Reshaping a minibinder for NADH-quinone oxidoreductase subunit C

Our target is NADH-quinone oxidoreductase subunit C from Planctomycetota.

Target sequence: MPANYFVPLQQKFGDAVRVEEFRDNLRVIVTAEKIYAVLTTLKDQFGFNMLADLAGIDYLGYPDATDRFAVVYVLMNANTAERIFVKTYVNDPDPELPTVTNLWRGADWMEREVFDMFGITFPGHPDLRRILMPTEFTSFPLRKDYPLRGSGERHNFEKLTRAEG

Starting minibinder sequence: GFEEDLRELAEMYVKEAKESGVDLSSEDQVVEAGEKVLKEFFKEKGPGSAKEFRKNLKKNMAVYRKVLREALNSNNPAAMLMLQVIYEIFK

Predicted structure:
């Protein structure tokens, strides 16, 4: 069934919103400038009251990529179990996206996980600090330029978020 | 252990939410039902068990994330909401 939110989103946000297909799933692609407004609309107008997952992707070395990072928001309508995948791109030197902790409280630890692993910051987050790595750890272990000769901590975390796309 | 406790709490919540007709879009109803389940669970576990659970959550966020993603992969929004209530109460 076609999703009833795509056309209203494109009408409201224009070229800031487009759709891509990935492995039999649709991704709503949103510019970083409009990501907060689009997520708010999906929550308030289309009933996506739950942030089910938040994942980072590092595109370093990917042949067709024009962006360094993406963040994927997995939203769910808790009453219907409908899911939507929303993706936005962010770049060096200071990759950042507005926090969504005021939209979904579950974003608290999820944004901390993405920060911990990729160094993407979320302005407005009430307590953005590392959650998986020790506080003294100064690198971002799921970045593809993470040094191979570092400590053993790197190997424990690479599998946890790499496959999300 | 902690992992099994997370699963049991999520299962207890799924049953409670269904039996009580919790509106999963209502934050107040979701939290109220979650608090009821937590009170029942820790009443059975005895004094100090909630304090120990809080300590386990802080030390084992990887386990928490694993269980949450299992609920997501099972397409179980009530279980996911309970896990989020757990995080908010014990973080």
């Amino acid at each position: 069934m076609p999703a009833n939110y795509f056309v209203p989103l494109q009408q409201k946000f224009g070229d800031a919103v487009r759709v891509e297909e990935f492995r039999d799933n649709l991704r709503v692609i949103v510019t970083a400038e409009k990501i907060y407004a689009v997520l708010t609309t999906l929550k308030d107008q289309f009933g996506f009251n739950m942030l089910a997952d938040l994942a980072g992707i590092d595109y370093l070395g990917y042949p067709d990529a024009t962006d360094r990072f993406a963040v994927v928001y997995v939203l769910m309508n808790a009453n219907t179990a409908e899911r939507i995948f929303v993706k936005t791109y962010v770049n060096d030197p200071d990759p950042e996206l507005p926090t969504v902790t005021n939209l979904w409280r579950g974003a608290d630890w999820m944004e901390r996980e993405v920060f911990d692993m990729f160094g993407i910051t979320f302005p407005g987050h009430p307590d953005l600090r590392r959650i998986l790595m020790p506080t003294e750890f100064t690198s971002f272990p799921l970045r593809k330029d993470y040094p191979l000769r570092g400590s053993g901590e790197r190997h424990n975390f690479e599998k946890l978020t790499r496959a999300e796309g | 252990g902690f992992e099994e406790d997370l699963r049991e709490l999520a299962e207890m919540y799924v049953k409670e939410a269904k039996e009580s007709g919790v509106d999963l879009s209502s934050e107040d109803q979701v939290v109220e039902a979650g608090e009821k389940v937590l009170k029942e669970f820790f009443k059975e576990k005895g004094p100090g068990s909630a304090k120990e659970f809080r300590k386990n959550l802080k030390k084992n966020m990887a386990v928490y994330r694993k269980v949450l993603r299992e609920a997501l992969n099972s397409n179980n929004p009530a279980a996911m909401l309970m896990l989020q209530v757990i995080y908010e109460i014990f973080k």

Every structure and every statement about binding here comes from prediction, and none from measurement.

The first mutant of the binder, L24I+Y64H, ranks lower than the starting design, our template. In the template, loop residue L24 rests on target A78 and hydrogen-bonds through its backbone to target N49 and N79, while Y64, in helix 4, lies against target W109. The mutant cannot be placed reliably on the target. Branching near the backbone may disturb the loop, or the smaller ring may cover the tryptophan poorly, but we cannot separate the two.

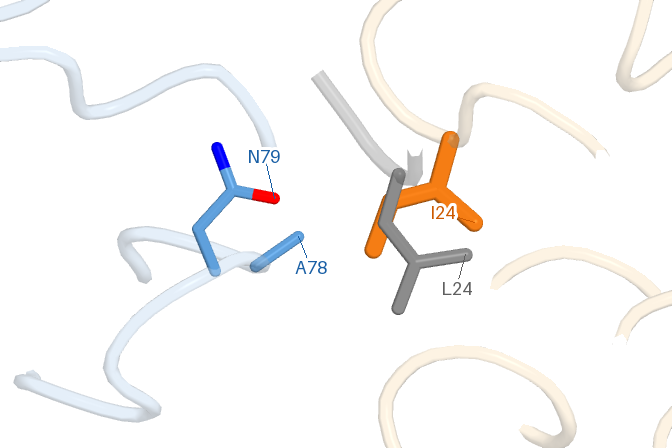
L24I beside target A78 and N79, with the old side chain in gray, the new one in orange and target residues in blue. In every panel, a dashed line is a polar contact in that particular model; the text follows the consensus of the predictions, so the two can differ.

Next comes Y87K, which is strongly disfavored by the calculation. From helix 5, the tyrosine packs against target D108 and W109 and hydrogen-bonds to target R112. With lysine, no dependable binding mode emerges. A positive charge might seem to suit the aspartate, but it would also sit near the arginine, and a flexible chain is probably a poor substitute for a broad ring.

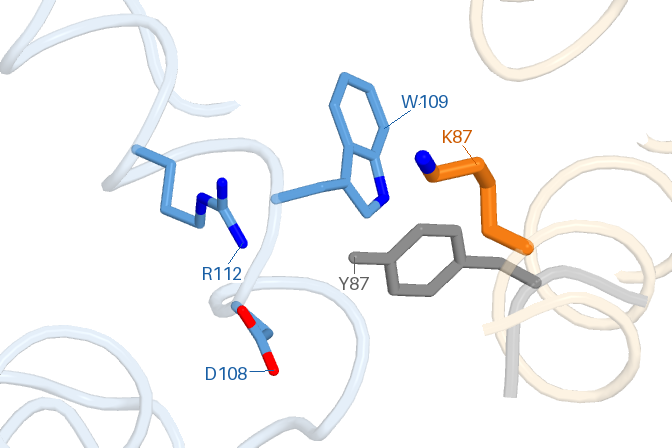
Y87K with target D108, W109 and R112.

P77V is expected to hurt. The proline, early in helix 5, nestles among target M76, A78 and A81. Valine keeps the two alanines but exchanges M76 for target M50, and binder L24 loses its hold on target N49 and A78. Proline's rigid ring may therefore help seat both this helix and the nearby loop.

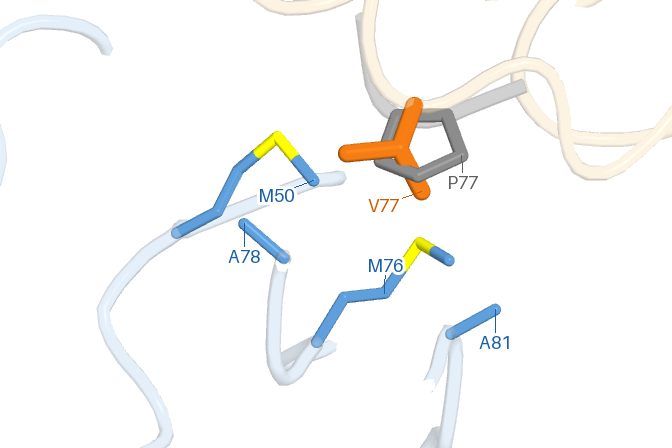
P77V among target M50, M76, A78 and A81.

The pair Y64F+E88Q is predicted to be deleterious. Phenylalanine still packs on target W109, although binder M61 no longer does. In helix 5, E88 lies against target R105 and close to the like charge of target D108, whereas glutamine hardly reaches either. Any relief from repulsion seems outweighed by lost packing or by the missing tyrosine hydroxyl.

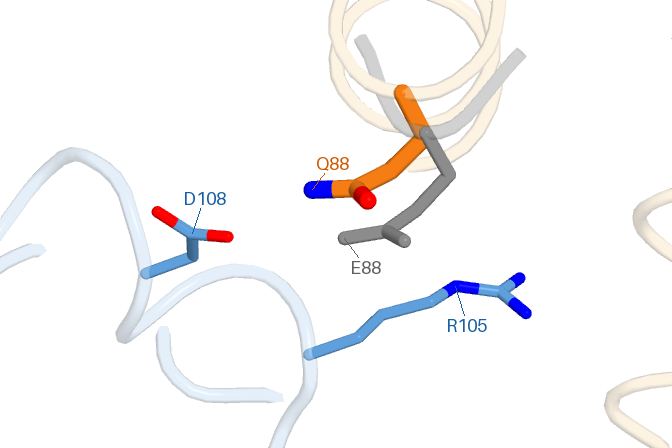
E88Q near target R105 and D108.

With S25F, we again get a mutant that ranks below the template. This loop serine hydrogen-bonds to target N79. Phenylalanine gives up that bond and spreads over target G47, N49, N77 and N79. It touches more of the target, but an asparagine-rich patch probably offers little reward to a hydrophobic ring.

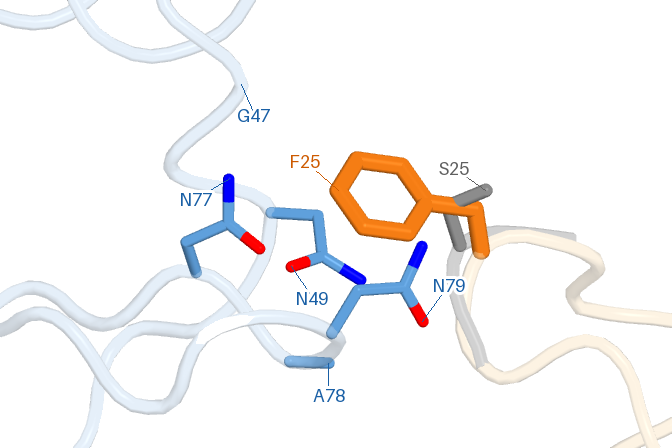
S25F with target G47, N49, N77, A78 and N79.

L24E+R65F is expected to reduce affinity sharply. R65, in helix 4, forms a salt bridge with target E113 and also packs on target W109 and L160. Phenylalanine cannot make that bridge, and glutamate puts a charge where L24 meets the nonpolar target A78. Either could explain why the mutant's placement becomes uncertain.

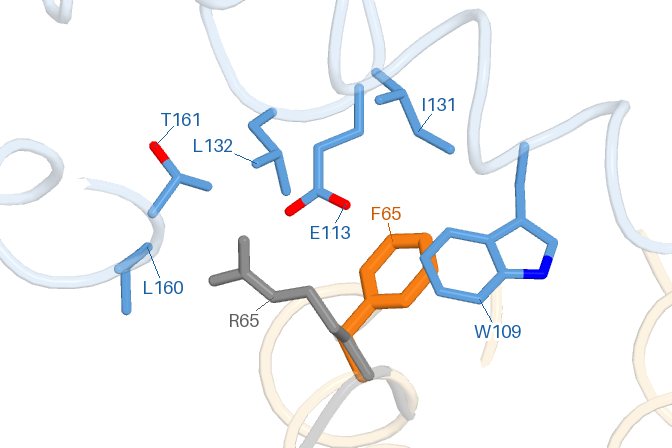
R65F, laid onto the template's pose, with target W109, E113, I131, L132, L160 and T161.

Now take L24F+P77G, which ranks far lower. Both original binder residues touch target A78, so this mutant alters the same patch from two sides, and it yields no trustworthy complex. Phenylalanine may crowd the loop, while glycine removes the proline's packing surface and frees its backbone. Their separate costs are unknown.

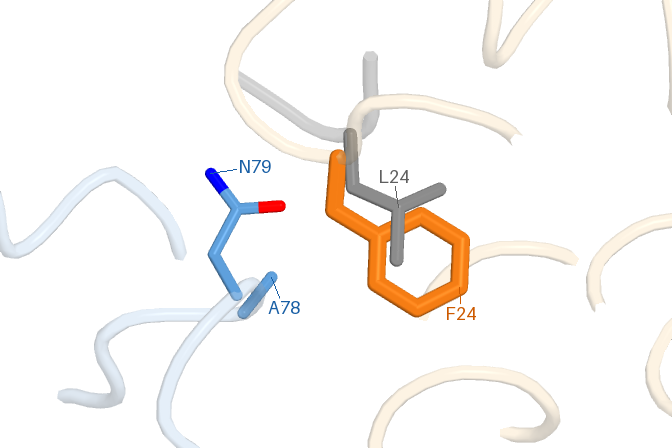
L24F beside target A78 and N79.

The calculation also heavily disfavors D23N+Y87L. Loop residue D23 hydrogen-bonds to target N79, something asparagine could in principle do as well. Leucine at 87 stays hydrophobic but has neither a flat ring for target W109 nor a hydroxyl for target R112. The second replacement is the more obvious suspect, though without a reliable model of the complex we cannot clear the first.

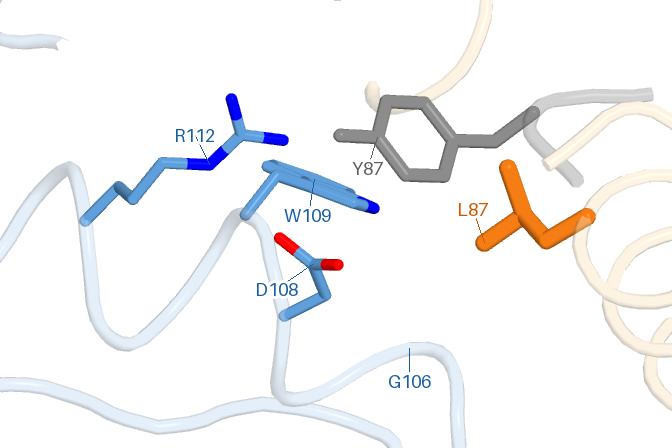
Y87L with target G106, D108, W109 and R112.

Y87V+E88L is predicted to reduce affinity. Valine keeps only target W109 among the tyrosine's partners, and leucine makes no lasting contact where E88 met target R105. The binder shifts, bringing its L72 onto target V74 and its K91 onto W109. Meanwhile binder L24, S25 and M61 lose contacts with target A78, N79 and I131, respectively. The original pair may thus help set the position of the whole binder.

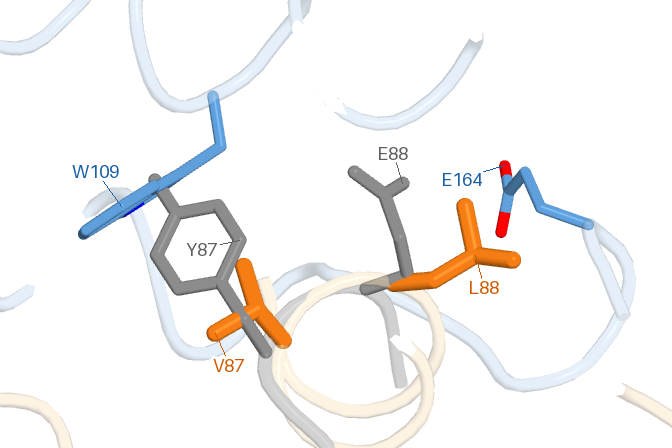
Y87V+E88L with target W109 and E164, the old binder laid onto the new pose.

The single replacement L72V is expected to hurt badly. In helix 4, L72 packs against target A52 and R83, and its backbone hydrogen-bonds to that arginine. The valine mutant finds no convincing position. Valine is shorter and less comfortable in a helix, so it may both fall short of the target and unsettle the backbone.

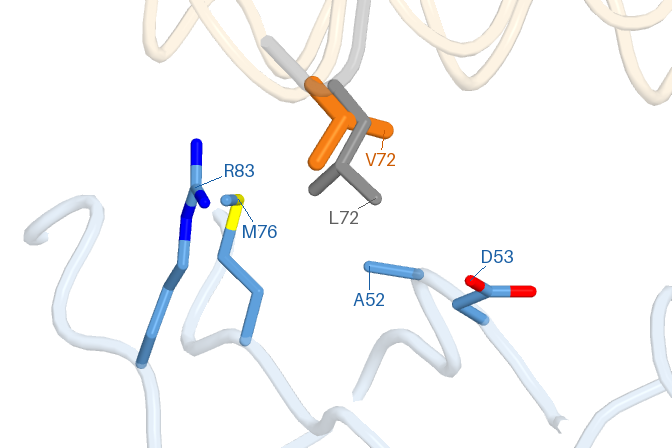
L72V with target A52, D53, M76 and R83.

Q84I is predicted to be strongly deleterious. This helix 5 glutamine packs on target M50 and hydrogen-bonds to the backbone of target L51. Isoleucine offers no polar group to that backbone, and the mutant has no well-defined binding mode. The position appears to need enough reach, and a polar tip, to make that bond.

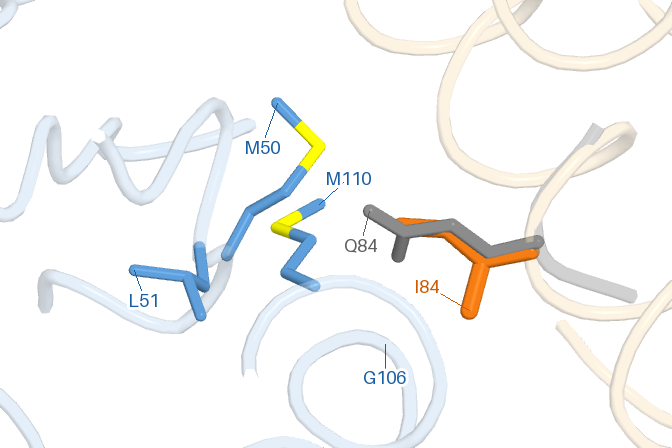
Q84I with target M50, L51, G106 and M110.

One residue along, V85L is favored by the calculation. Valine has no persistent contact with the target, and leucine only grazes target R105, but the neighboring binder Q84 now packs on that arginine. The benefit may be indirect, since leucine suits a helix better and could help position the residues around it. This mutant becomes the template.

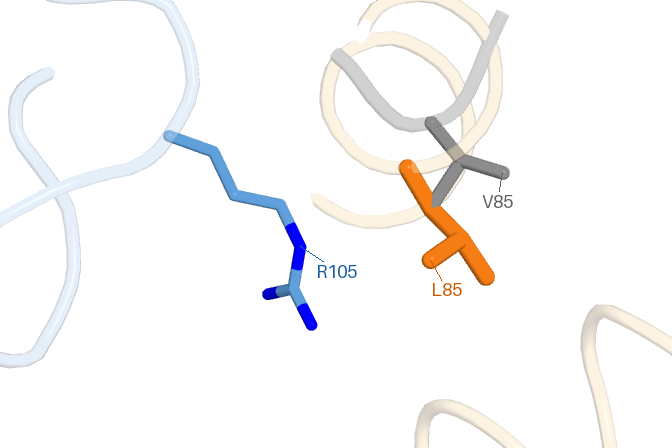
V85L near target R105.

On that background, M80F+Y87I ranks much lower. M80, in helix 5, fits against target M50, A52 and M76, where a rigid ring may be harder to accommodate. Y87 in this template packs on target G106, D108 and W109 and hydrogen-bonds to D108, which isoleucine's side chain cannot do. The predicted complex is too uncertain to show which replacement matters more.

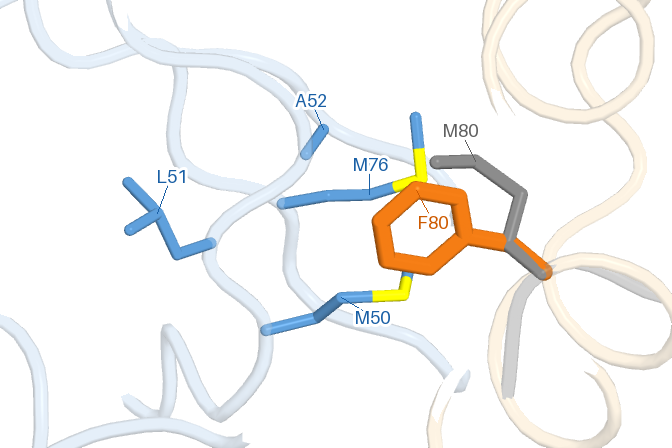
M80F, laid onto the template's pose, with target M50, L51, A52 and M76.

L68Y+N73D, both in helix 4, is expected to enhance affinity greatly. Where leucine touches only target W109, tyrosine packs on target A52, W109 and M110 and hydrogen-bonds to the backbone of A52. N73 only brushes target R83, and aspartate makes no stable contact.

Elsewhere, binder Y64 gains a hydrogen bond to target W109, Y87 gains one to target R112, and Q84 packs on target G106. Binder M61 and R65 lose their packing on W109, and L72 loses its packing on R83. The contacts point toward the tyrosine, which seems to fill space while satisfying a backbone group, but neither replacement is tested alone. We carry both into the template, alongside V85L.

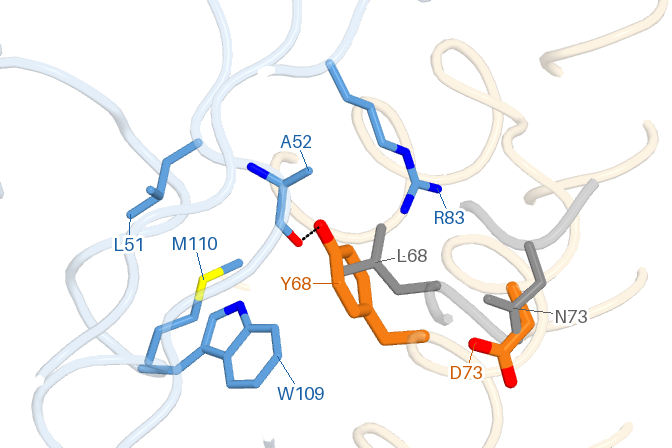
L68Y+N73D with target L51, A52, R83, W109 and M110.

Against this template, E27N is strongly disfavored. E27 reaches from helix 2 to form a salt bridge with target R105. Asparagine is shorter and uncharged, and the mutant can no longer be positioned with confidence. That suggests the charge pair is an important anchor, even with Y68 in place.

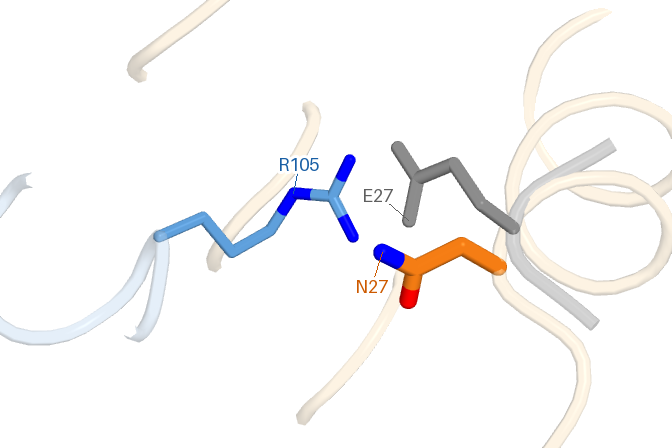
E27N, laid onto the template's pose, beside target R105.

In helix 5, L81Y+Q84Y is expected to hurt. Y81 keeps the leucine's packing on target M50 and adds a hydrogen bond to the backbone of target N49. Y84 preserves the glutamine's contacts, including the bond to target L51, and also touches M50. However, binder D23 and L24 lose their hydrogen bonds to target N79, and P77 moves off target A81 and onto M50. The bulkier rings may gain local contacts at the expense of the loop's fit.

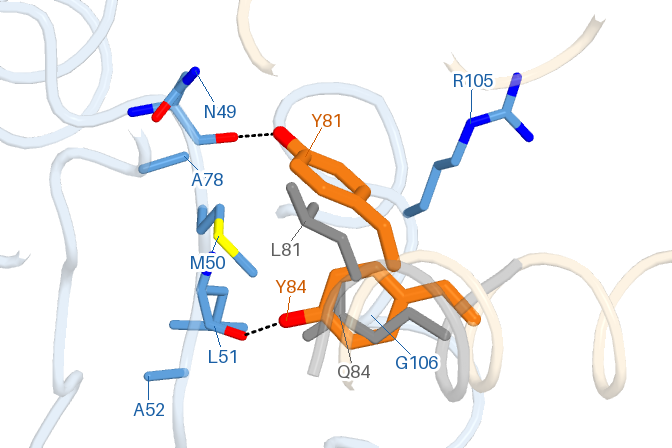
L81Y+Q84Y with target N49, M50, L51, A52, A78, R105 and G106.

D23Y+Q84N is predicted to lower affinity substantially. Tyrosine merely leans on target N79, where aspartate makes a hydrogen bond. N84 still packs on target R105 and G106, but bonds to target W109 in place of the L51 backbone, plausibly because it is shorter than glutamine. Binder Y64 loses its own bond to W109, and P77 leaves target A81. Both replacements give up a hydrogen bond, so either may contribute.

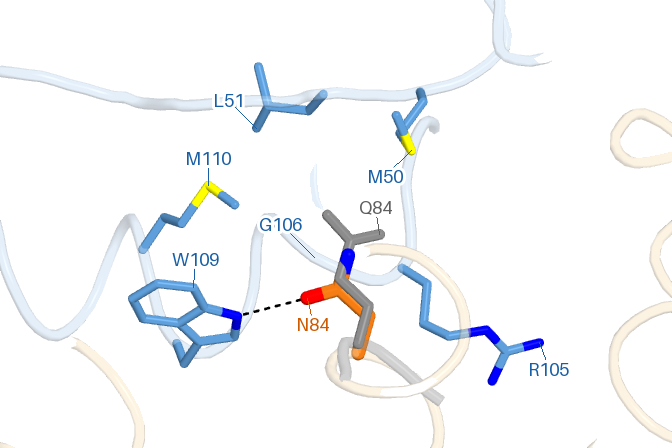
Q84N with target M50, L51, R105, G106, W109 and M110.

V31I, in helix 2, is predicted to be neutral. Valine and isoleucine both just skim target R105. Binder L85 and E88 gain packing on that arginine, without an evident benefit. This peripheral position seems to tolerate an extra carbon, and the template stays as it is.

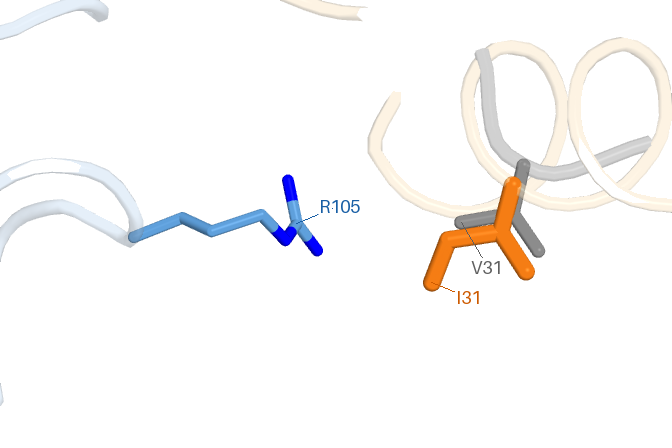
V31I near target R105.

The best design overall therefore carries L68Y+N73D+V85L. It ranks far higher than the starting design, and its interface is predicted with confidence.

Final sequence: GFEEDLRELAEMYVKEAKESGVDLSSEDQVVEAGEKVLKEFFKEKGPGSAKEFRKNLKKNMAVYRKVYREALDSNNPAAMLMLQLIYEIFK

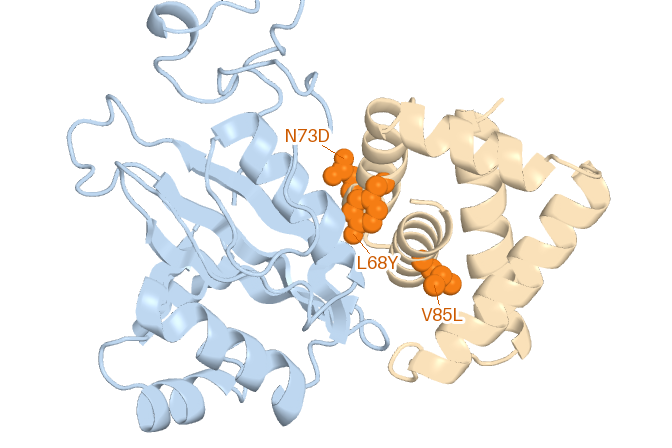
The final complex, with the target in pale blue, the binder in pale orange and the side chains that differ from the start as orange spheres.

So what does this target want? The predictions favor tyrosines around target W109, combining packing with hydrogen bonds. Binder Y64 bonds to the tryptophan itself, Y68 to the backbone of target A52, and Y87 to target D108 and R112. Every mutant that replaces Y64 or Y87 ranks lower, though only Y87K isolates the effect.

Next to them, the predictions favor closely fitting hydrophobic side chains. Binder L72, P77, M80 and L81 together cover target M50, A52, M76 and A78, and valine is disfavored at both 72 and 77. Glutamine is the preferred residue among those tried at 84, where it reaches the backbone of target L51. Just off the interface, leucine is preferred to valine at 85.

Around this core, the modelled binder matches the target's charges. Its E27 and E88 pair with target R105, R65 with target E113, R69 with target D53, and K91 with target D108, with the most direct evidence for E27. The binder loop of D23, L24 and S25 holds target N79 through hydrogen bonds, and no mutant that alters it is favored.

The predictions argue against neutralizing E27, trading a hydrogen-bonding side chain for a purely hydrophobic one, or adding bulk that loosens the loop. They favor a larger side chain where it fits and leaves the neighboring anchors intact.